# Design review: a minibinder against an iridovirus Holliday junction resolvase

The target was a Holliday junction resolvase from Iridoviridae.

Target sequence: MIASFDIGEKNFAYCIGDENEKIYKICYHDVMKKKTQTVVESCQILTEILMDDKMLDECKSIIIEQQMKCNTRAQRVSQHVWSFFHLKFYHQKDVVIKFIPSHFKTQYFLGKNKLDNKQRKVWSIQKVTTEIPIGEELLSQINGLKKKDDVCDTVLQLIAYVNKKKT

Starting binder sequence: MSQEEMVEAIARILEKHAEEVLAKAKGKDLSEALNEEYMGPGLEEAKRLGAKGNDEAMVVMLNAVAIVKQRMDKRAKAKEKS

Modelled complex:
Amino acid sequence: MIASFDIGEKNFAYCIGDENEKIYKICYHDVMKKKTQTVVESCQILTEILMDDKMLDECKSIIIEQQMKCNTRAQRVSQHVWSFFHLKFYHQKDVVIKFIPSHFKTQYFLGKNKLDNKQRKVWSIQKVTTEIPIGEELLSQINGLKKKDDVCDTVLQLIAYVNKKKT
Amino acid sequence: MSQEEMVEAIARILEKHAEEVLAKAKGKDLSEALNEEYMGPGLEEAKRLGAKGNDEAMVVMLNAVAIVKQRMDKRAKAKEKS
Repeated sequence: MIASFDIGEKNFAYCIGDENEKIYKICYHDVMKKKTQTVVESCQILTEILMDDKMLDECKSIIIEQQMKCNTRAQRVSQHVWSFFHLKFYHQKDVVIKFIPSHFKTQYFLGKNKLDNKQRKVWSIQKVTTEIPIGEELLSQINGLKKKDDVCDTVLQLIAYVNKKKT
Repeated sequence: MSQEEMVEAIARILEKHAEEVLAKAKGKDLSEALNEEYMGPGLEEAKRLGAKGNDEAMVVMLNAVAIVKQRMDKRAKAKEKS
């Protein structure tokens, strides 16, 4: 199985799927419990979230969207998530943990076509909810989210990753 | 037909409905309202005009909506000056 992550404290999102592009689980968490929360506190909460998800035990690929260098909080959180899986799978040499460039999924699906950030969010949601066969339960979960684009991006990242390996 | 020509063709169609859509939107962004009401028909028209698959059709449709939004904003500014 593959776990695909979009790192954020207010918008921590991931999905779990397989090499056949089947999505088993979507997850969305607001990790910010208070305005003054430190990055260390956010990382502690994320450790508990990740420890509680036993489906992650079955993953052989962990892919994490690379964060912008100027977003120092997201950089620290994403490195924490990477380190969590590095330690979890330390003795399993067949497990891959990768940072994926943010443009990877859009380059795969859109090629040379250009969308701005607002248009890309609409594209991500539209594609996942109308074209990707994710099933009624997961579709209902996505449609219940206040902010849908982060989870949809994790699904598209997983699909792009699986299809890129075939070339 | 070039992608730019497809975008303009769809923008002209959407523009005919923009004032009606804006009136119904009741404070909602025009781009959101156009996407909600015309995404399906817009994708079908983009494919009819030659868009290759759903991803290009979506790029065409989203860029057409952006053009209509820009044109309607420009008209609103012109009315404020007159």

All structures here were computed rather than measured, and each effect came from comparing predicted interfaces.

## Trial 1: Val59→Leu/Leu62→Asn

The verdict on Val59→Leu/Leu62→Asn was a large predicted loss against the starting design. Both positions lay on the binder's third helix. Val59 had rested against the target's Asn113 and Leu115, while Leu62 had nestled among target residues Leu115, Gln119, Val122 and Trp123, with a backbone hydrogen bond to Gln119. The variant could not be placed reliably on the target. Polar asparagine probably suited that largely hydrophobic patch poorly, though the bulkier Leu59 may also have contributed.

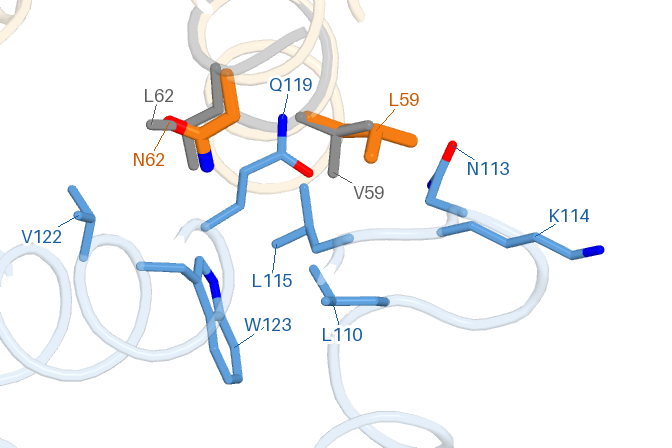
Val59→Leu/Leu62→Asn laid onto the earlier pose near target Asn113, Leu115, Gln119, Val122 and Trp123, with old side chains gray, new ones orange and target residues blue. Here and below, any dashes link polar atoms that lie close in one sampled model; a bond that most other predictions lack is treated as absent in the text.

## Trial 2: Leu22→Lys

Leu22→Lys was classed as lowering predicted affinity. Neither residue at this position in the binder's first helix made a lasting contact with the target, so the contacts did not explain the decline.

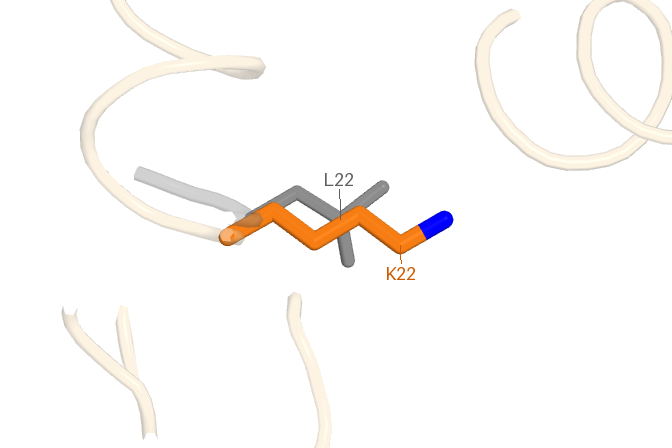
Leu22→Lys, with no target residue close enough to draw.

## Trial 3: Met58→Glu

In the prediction, Met58→Glu appeared to compromise binding severely. From the third helix, methionine had lain across the target's Trp123, Gln126 and Lys127; with glutamate, no dependable binding arrangement emerged. Burying a carboxylate beside a tryptophan ring was probably too costly, even with a lysine nearby.

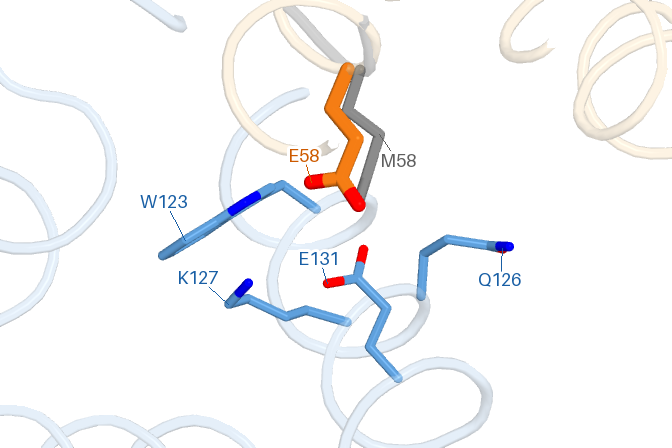
Met58→Glu laid onto the earlier pose beside target Trp123, Gln126, Lys127 and Glu131.

## Trial 4: Met39→Phe/Val65→Ile

Compared with the best design so far, Met39→Phe/Val65→Ile was predicted to reduce affinity sharply. Phe39, in the second helix, touched the target's Gln126 as methionine had, and position 65, in the third, stayed off the interface.

Elsewhere, the binder's Asn54 gained a hydrogen bond to target Glu131, and Met58 came against the same residue. However, Asp55 lost its contact with target Leu110 and its hydrogen bond to Trp123, and Leu62 lost its packing against target Gln119. The rigid ring may have shifted the binder, but neither change was tested alone.

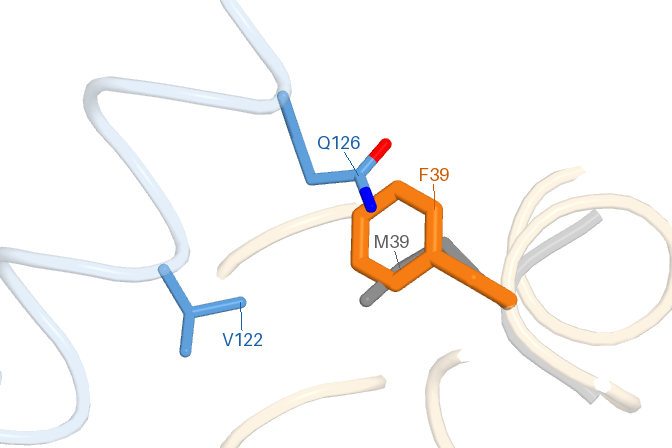
Met39→Phe beside target Val122 and Gln126.

## Trial 5: Met39→Tyr

The Met39→Tyr mutant was expected to bind far less avidly than the best design so far. Methionine's contact with target Gln126 gave way to an uncertain placement of the whole binder. Together with the phenylalanine result, this suggested that the site suited a slim, flexible side chain better than an aromatic ring.

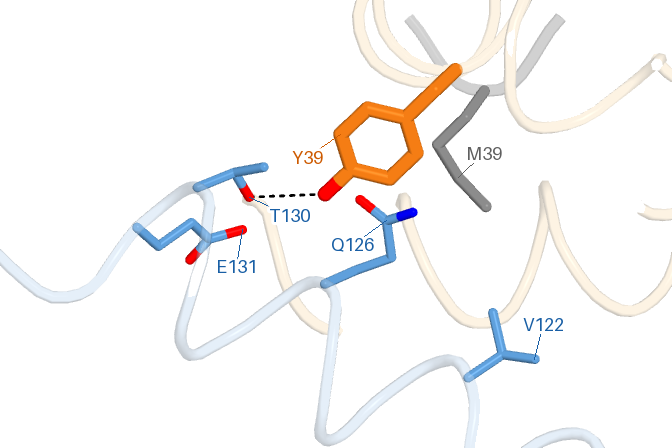
Met39→Tyr near target Val122, Gln126, Thr130 and Glu131.

## Trial 6: Tyr38→Phe/Met39→Phe

Tyr38→Phe/Met39→Phe came out as a large predicted loss. Tyr38, in the second helix, had made no persistent target contact, whereas Met39 had met the target's Gln126. The variant found no reliable position. This again fitted a poor tolerance for rings at 39, although removing the Tyr38 hydroxyl could also have mattered.

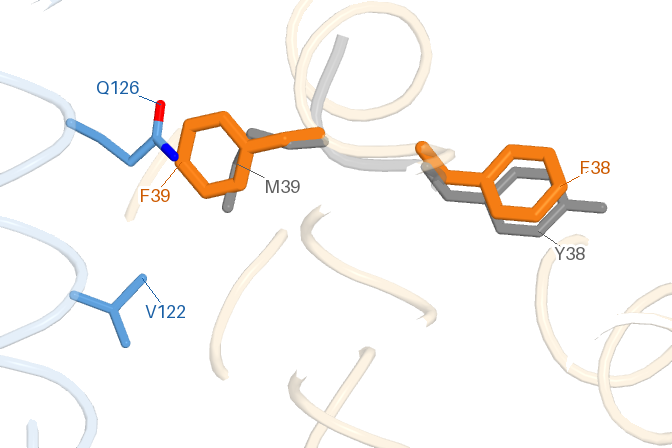
Tyr38→Phe/Met39→Phe with target Val122 and Gln126.

## Trial 7: Val59→Leu/Lys74→Glu

Val59→Leu/Lys74→Glu was rated as strongly affinity-lowering in the model. Leu59 kept valine's contacts with target Asn113 and Leu115, and position 74, further along the third helix, engaged the target with neither charge. Yet the binder lost hydrogen bonds from Gln3 to target Asn113 and from Asp55 to target Trp123, along with Leu62's packing against target Gln119. The longer leucine may have wedged the surfaces apart, though the charge reversal could not be ruled out.

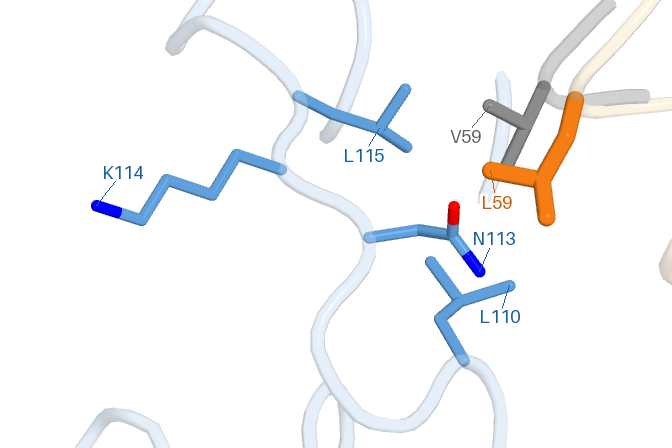
Val59→Leu near target Leu110, Asn113, Lys114 and Leu115.

## Trial 8: Asp55→Trp/Val59→Thr

Asp55→Trp/Val59→Thr appeared to damage predicted binding badly. Asp55, on the third helix, had touched the target's Leu110, hydrogen-bonded to Trp123 and formed a salt bridge with Lys127, despite the like charge of nearby Glu131. Tryptophan could not supply that salt bridge, and threonine put a hydroxyl where Val59 had met target Asn113 and Leu115. Either could have explained why the modelled complex became unreliable.

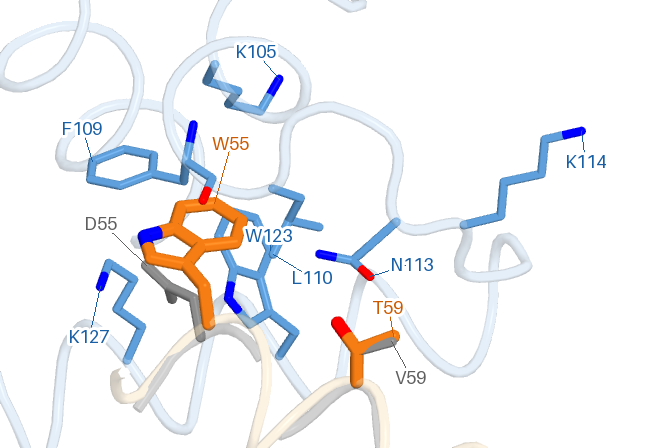
Asp55→Trp/Val59→Thr laid onto the earlier pose near target Leu110, Asn113, Trp123 and Lys127.

## Trial 9: Arg12→Lys/Val21→Ile

Relative to the best design so far, Arg12→Lys/Val21→Ile was predicted to weaken affinity greatly. Both were conservative changes in the first helix, and neither position held a target contact before or after. The contacts offered no explanation.

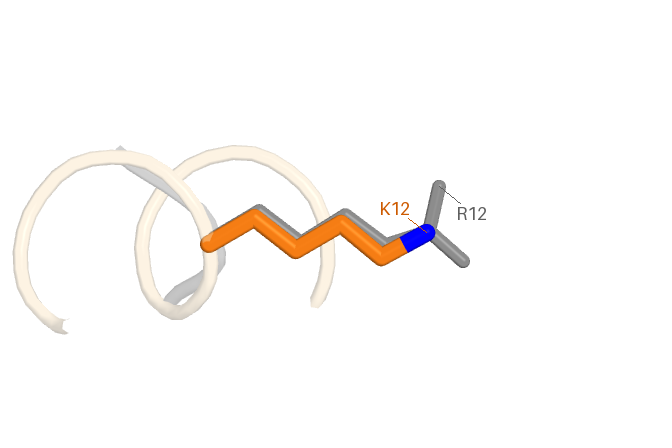
Arg12→Lys, with no target residue near enough to show.

## Trial 10: Met61→Tyr

The Met61→Tyr mutant was expected to bind more avidly than the starting design, and it became the best design so far. Neither methionine nor tyrosine consistently touched the target. Since the position lay on the third helix between Met58 and Leu62, the ring may have steadied the binding face, but the contacts did not show this.

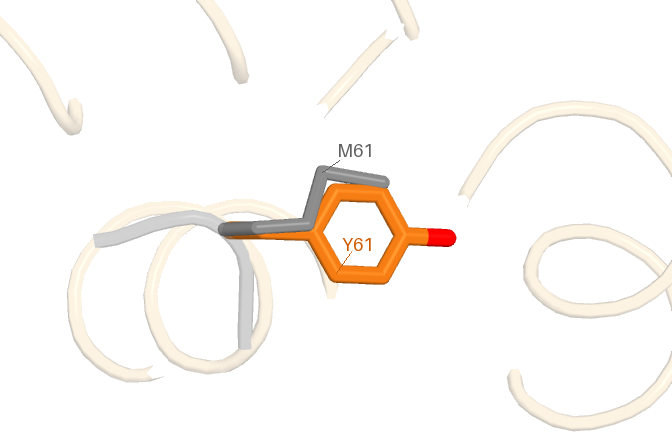
Met61→Tyr, with no target residue within drawing range.

## Trial 11: Ser31→Ala/Met39→Tyr

The verdict on Ser31→Ala/Met39→Tyr, made with Tyr61 in place, was a large predicted loss. Ser31, in the second helix, had no stable target contact to give up, while Met39 had leaned on target Gln126. The binder's placement was again uncertain. Tyr39 had caused the same problem alone, making it the likelier reason.

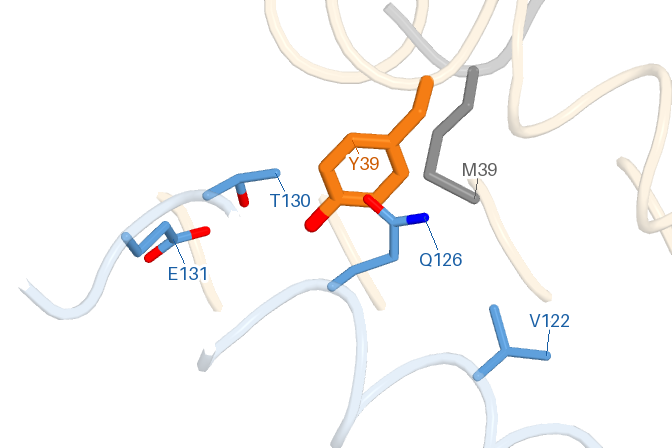
Met39→Tyr alongside target Val122, Gln126, Thr130 and Glu131.

## Trial 12: Glu56→Phe/Asn63→Lys

Glu56→Phe/Asn63→Lys was classed as enhancing predicted affinity, and both third-helix changes were carried forward with Tyr61. Glu56 had made no regular target contact, but Phe56 lay against the target's Asn113. Position 63 exchanged a hydrogen bond to target Gln119 for one to the backbone of target Lys114. The binder's Asp55 also settled against target Lys127.

The ring's broad surface and lysine's longer reach plausibly engaged the target loop more fully, although their contributions were not separated.

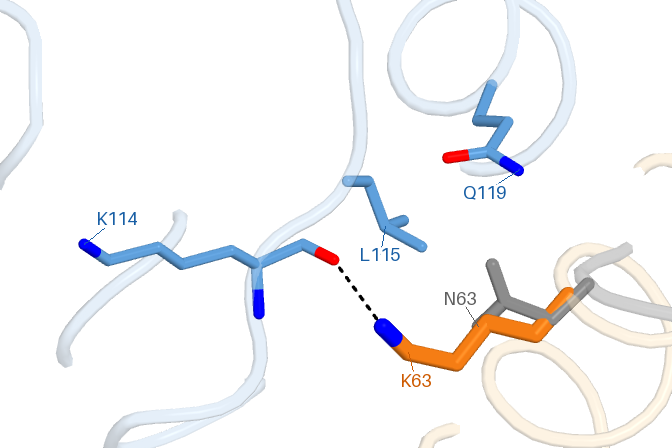
Asn63→Lys near target Lys114, Leu115 and Gln119.

## Trial 13: Asp55→Glu/Lys63→Gln

By the prediction, Asp55→Glu/Lys63→Gln appeared to compromise binding heavily. Gln63 retained the hydrogen bond to the target's Lys114 backbone. Glu55 kept aspartate's interactions with target Trp123 and Lys127, and remained near the like-charged Glu131, but no longer touched Leu110. The binder's Gln3 lost its hydrogen bond to target Asn113, and Met58 lost a contact with target Val122.

Glutamate's extra methylene may have disturbed the fit, so that keeping the charge was not enough. Removing the positive charge at 63 was another possible cause.

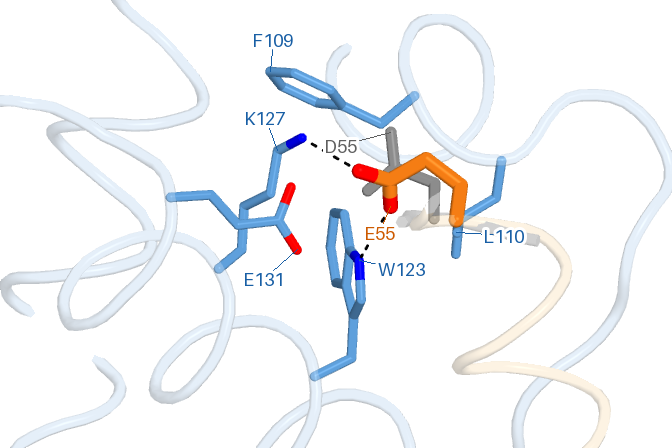
Asp55→Glu among target Phe109, Leu110, Trp123, Lys127 and Glu131.

## Trial 14: Leu22→Lys

Against the best design so far, now carrying Phe56, Tyr61 and Lys63, Leu22→Lys was predicted to leave affinity about the same, and it was not kept. The position again stayed clear of the target. Its earlier penalty may have depended on the surrounding sequence, but the contacts did not account for the difference.

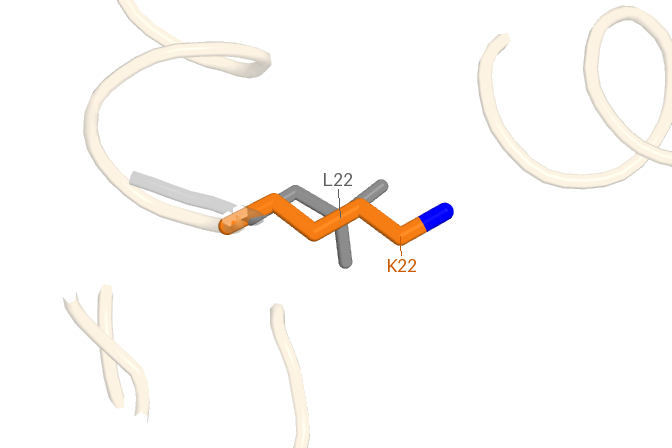
Leu22→Lys, with no target residue lying close enough to appear.

## Trial 15: Val59→Thr

The Val59→Thr mutant was expected to bind much less avidly than the best design so far. Threonine still touched target Asn113 and Leu115, but the binder lost Asn54's hydrogen bond to target Glu131, Asp55's packing against target Lys127 and Met58's contact with target Val122.

Threonine is nearly valine's shape, so this single change pointed to a need for a nonpolar group beside the target's Leu115. The leucine variants hinted that size mattered too.

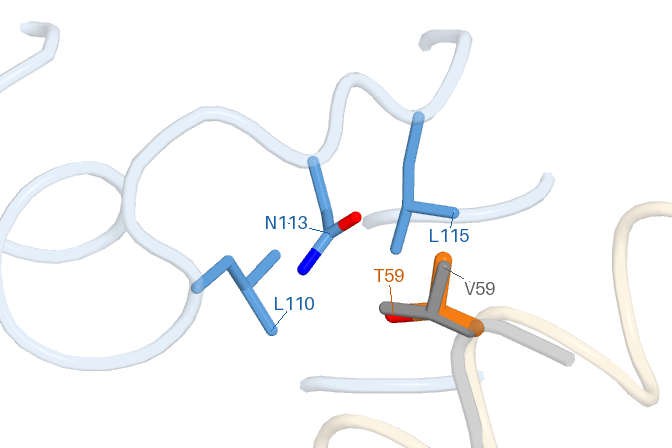
Val59→Thr beside target Leu110, Asn113 and Leu115.

## Trial 16: Ser31→Ile/Asn54→Trp

Ser31→Ile/Asn54→Trp came out as a predicted gain, and both changes were kept. Ser31 had only grazed the target's Lys118, and isoleucine made no lasting contact. On the third helix, Asn54 had reached only target Glu131. Trp54 kept both the contact and a hydrogen bond there while spreading across target Trp123, Gln126 and Lys127.

The binder's Asp55 was no longer close to the target's like-charged Glu131, although Met58 lost its contact with target Val122. The indole, which offers both a broad face and a hydrogen-bond donor, was the likelier source of the gain, but it was not isolated.

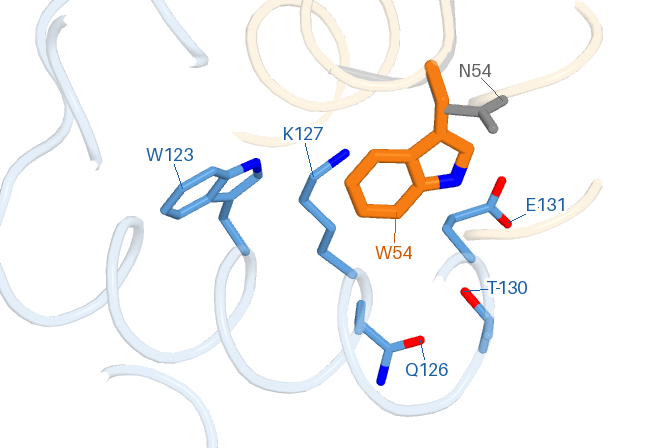
Asn54→Trp near target Trp123, Gln126, Lys127, Thr130 and Glu131.

## Trial 17: Gln3→Lys/Trp54→Asn

Gln3→Lys/Trp54→Asn was rated as affinity-lowering in the model and was not kept. Lys3, in the first helix, preserved the hydrogen bond to target Asn113. Asn54 retained only a contact with target Glu131, giving up tryptophan's hydrogen bond and wider coverage, and the binder's Asp55 again lay near that glutamate.

Met58 regained target Val122 and Lys63 regained its hydrogen bond to the target's Lys114 backbone, but these evidently did not compensate. The result supported a role for Trp54, though Lys3 may have shared in the loss.

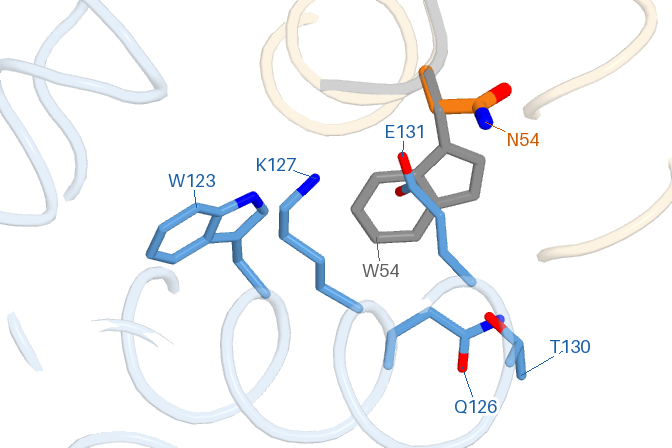
Trp54→Asn near target Trp123, Gln126, Lys127, Thr130 and Glu131.

## The final design and what the target wants

The best design overall came from trial 16 and carried Ser31→Ile/Asn54→Trp/Glu56→Phe/Met61→Tyr/Asn63→Lys. It was predicted to bind far better than the starting design, with a confidently modelled interface.

Final binder sequence: MSQEEMVEAIARILEKHAEEVLAKAKGKDLIEALNEEYMGPGLEEAKRLGAKGWDFAMVVYLKAVAIVKQRMDKRAKAKEKS

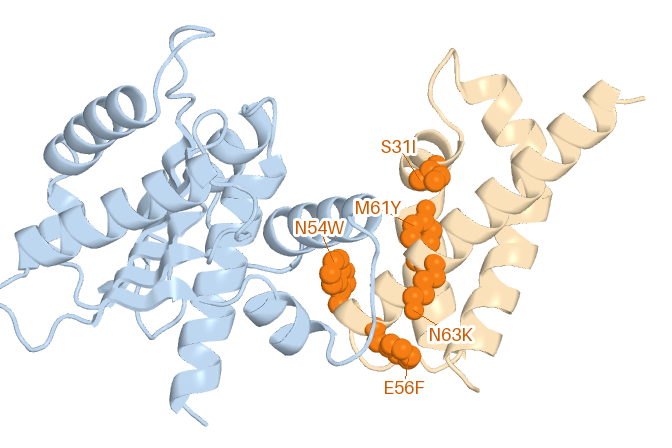
The whole final complex, with the target pale blue, the binder pale orange and the side chains that differ from the start as orange spheres.

The predictions favored a binder whose third helix carried most of the interface. At its center, they favored hydrophobic side chains: Met58 against target Trp123 and Gln126, a small Val59 against target Asn113 and Leu115, and Leu62 among target Leu115, Gln119, Val122 and Trp123. Position 55 did best as a short acid, pairing with target Lys127 and accepting a hydrogen bond from target Trp123.

Aromatic rings were favored around that center, with Trp54 reaching from target Trp123 to Glu131 and Phe56 against target Asn113, though each arrived with another change. Tyr61 helped without touching the target, and Ile31 and Lys63 were retained without steady contacts in the final model. Beyond the third helix, the binder's Gln3 hydrogen-bonded to target Asn113, Asp29 formed a salt bridge with target Lys118, and flexible Met39 rested on target Gln126.

The clearest things to avoid, each predicted to be very costly alone, were glutamate at 58, threonine at 59 and tyrosine at 39. Phenylalanine at 39, leucine at 59, asparagine at 62 and larger residues at 55 were also disfavored, though only in paired changes. Even conservative changes away from the interface could carry a large predicted cost.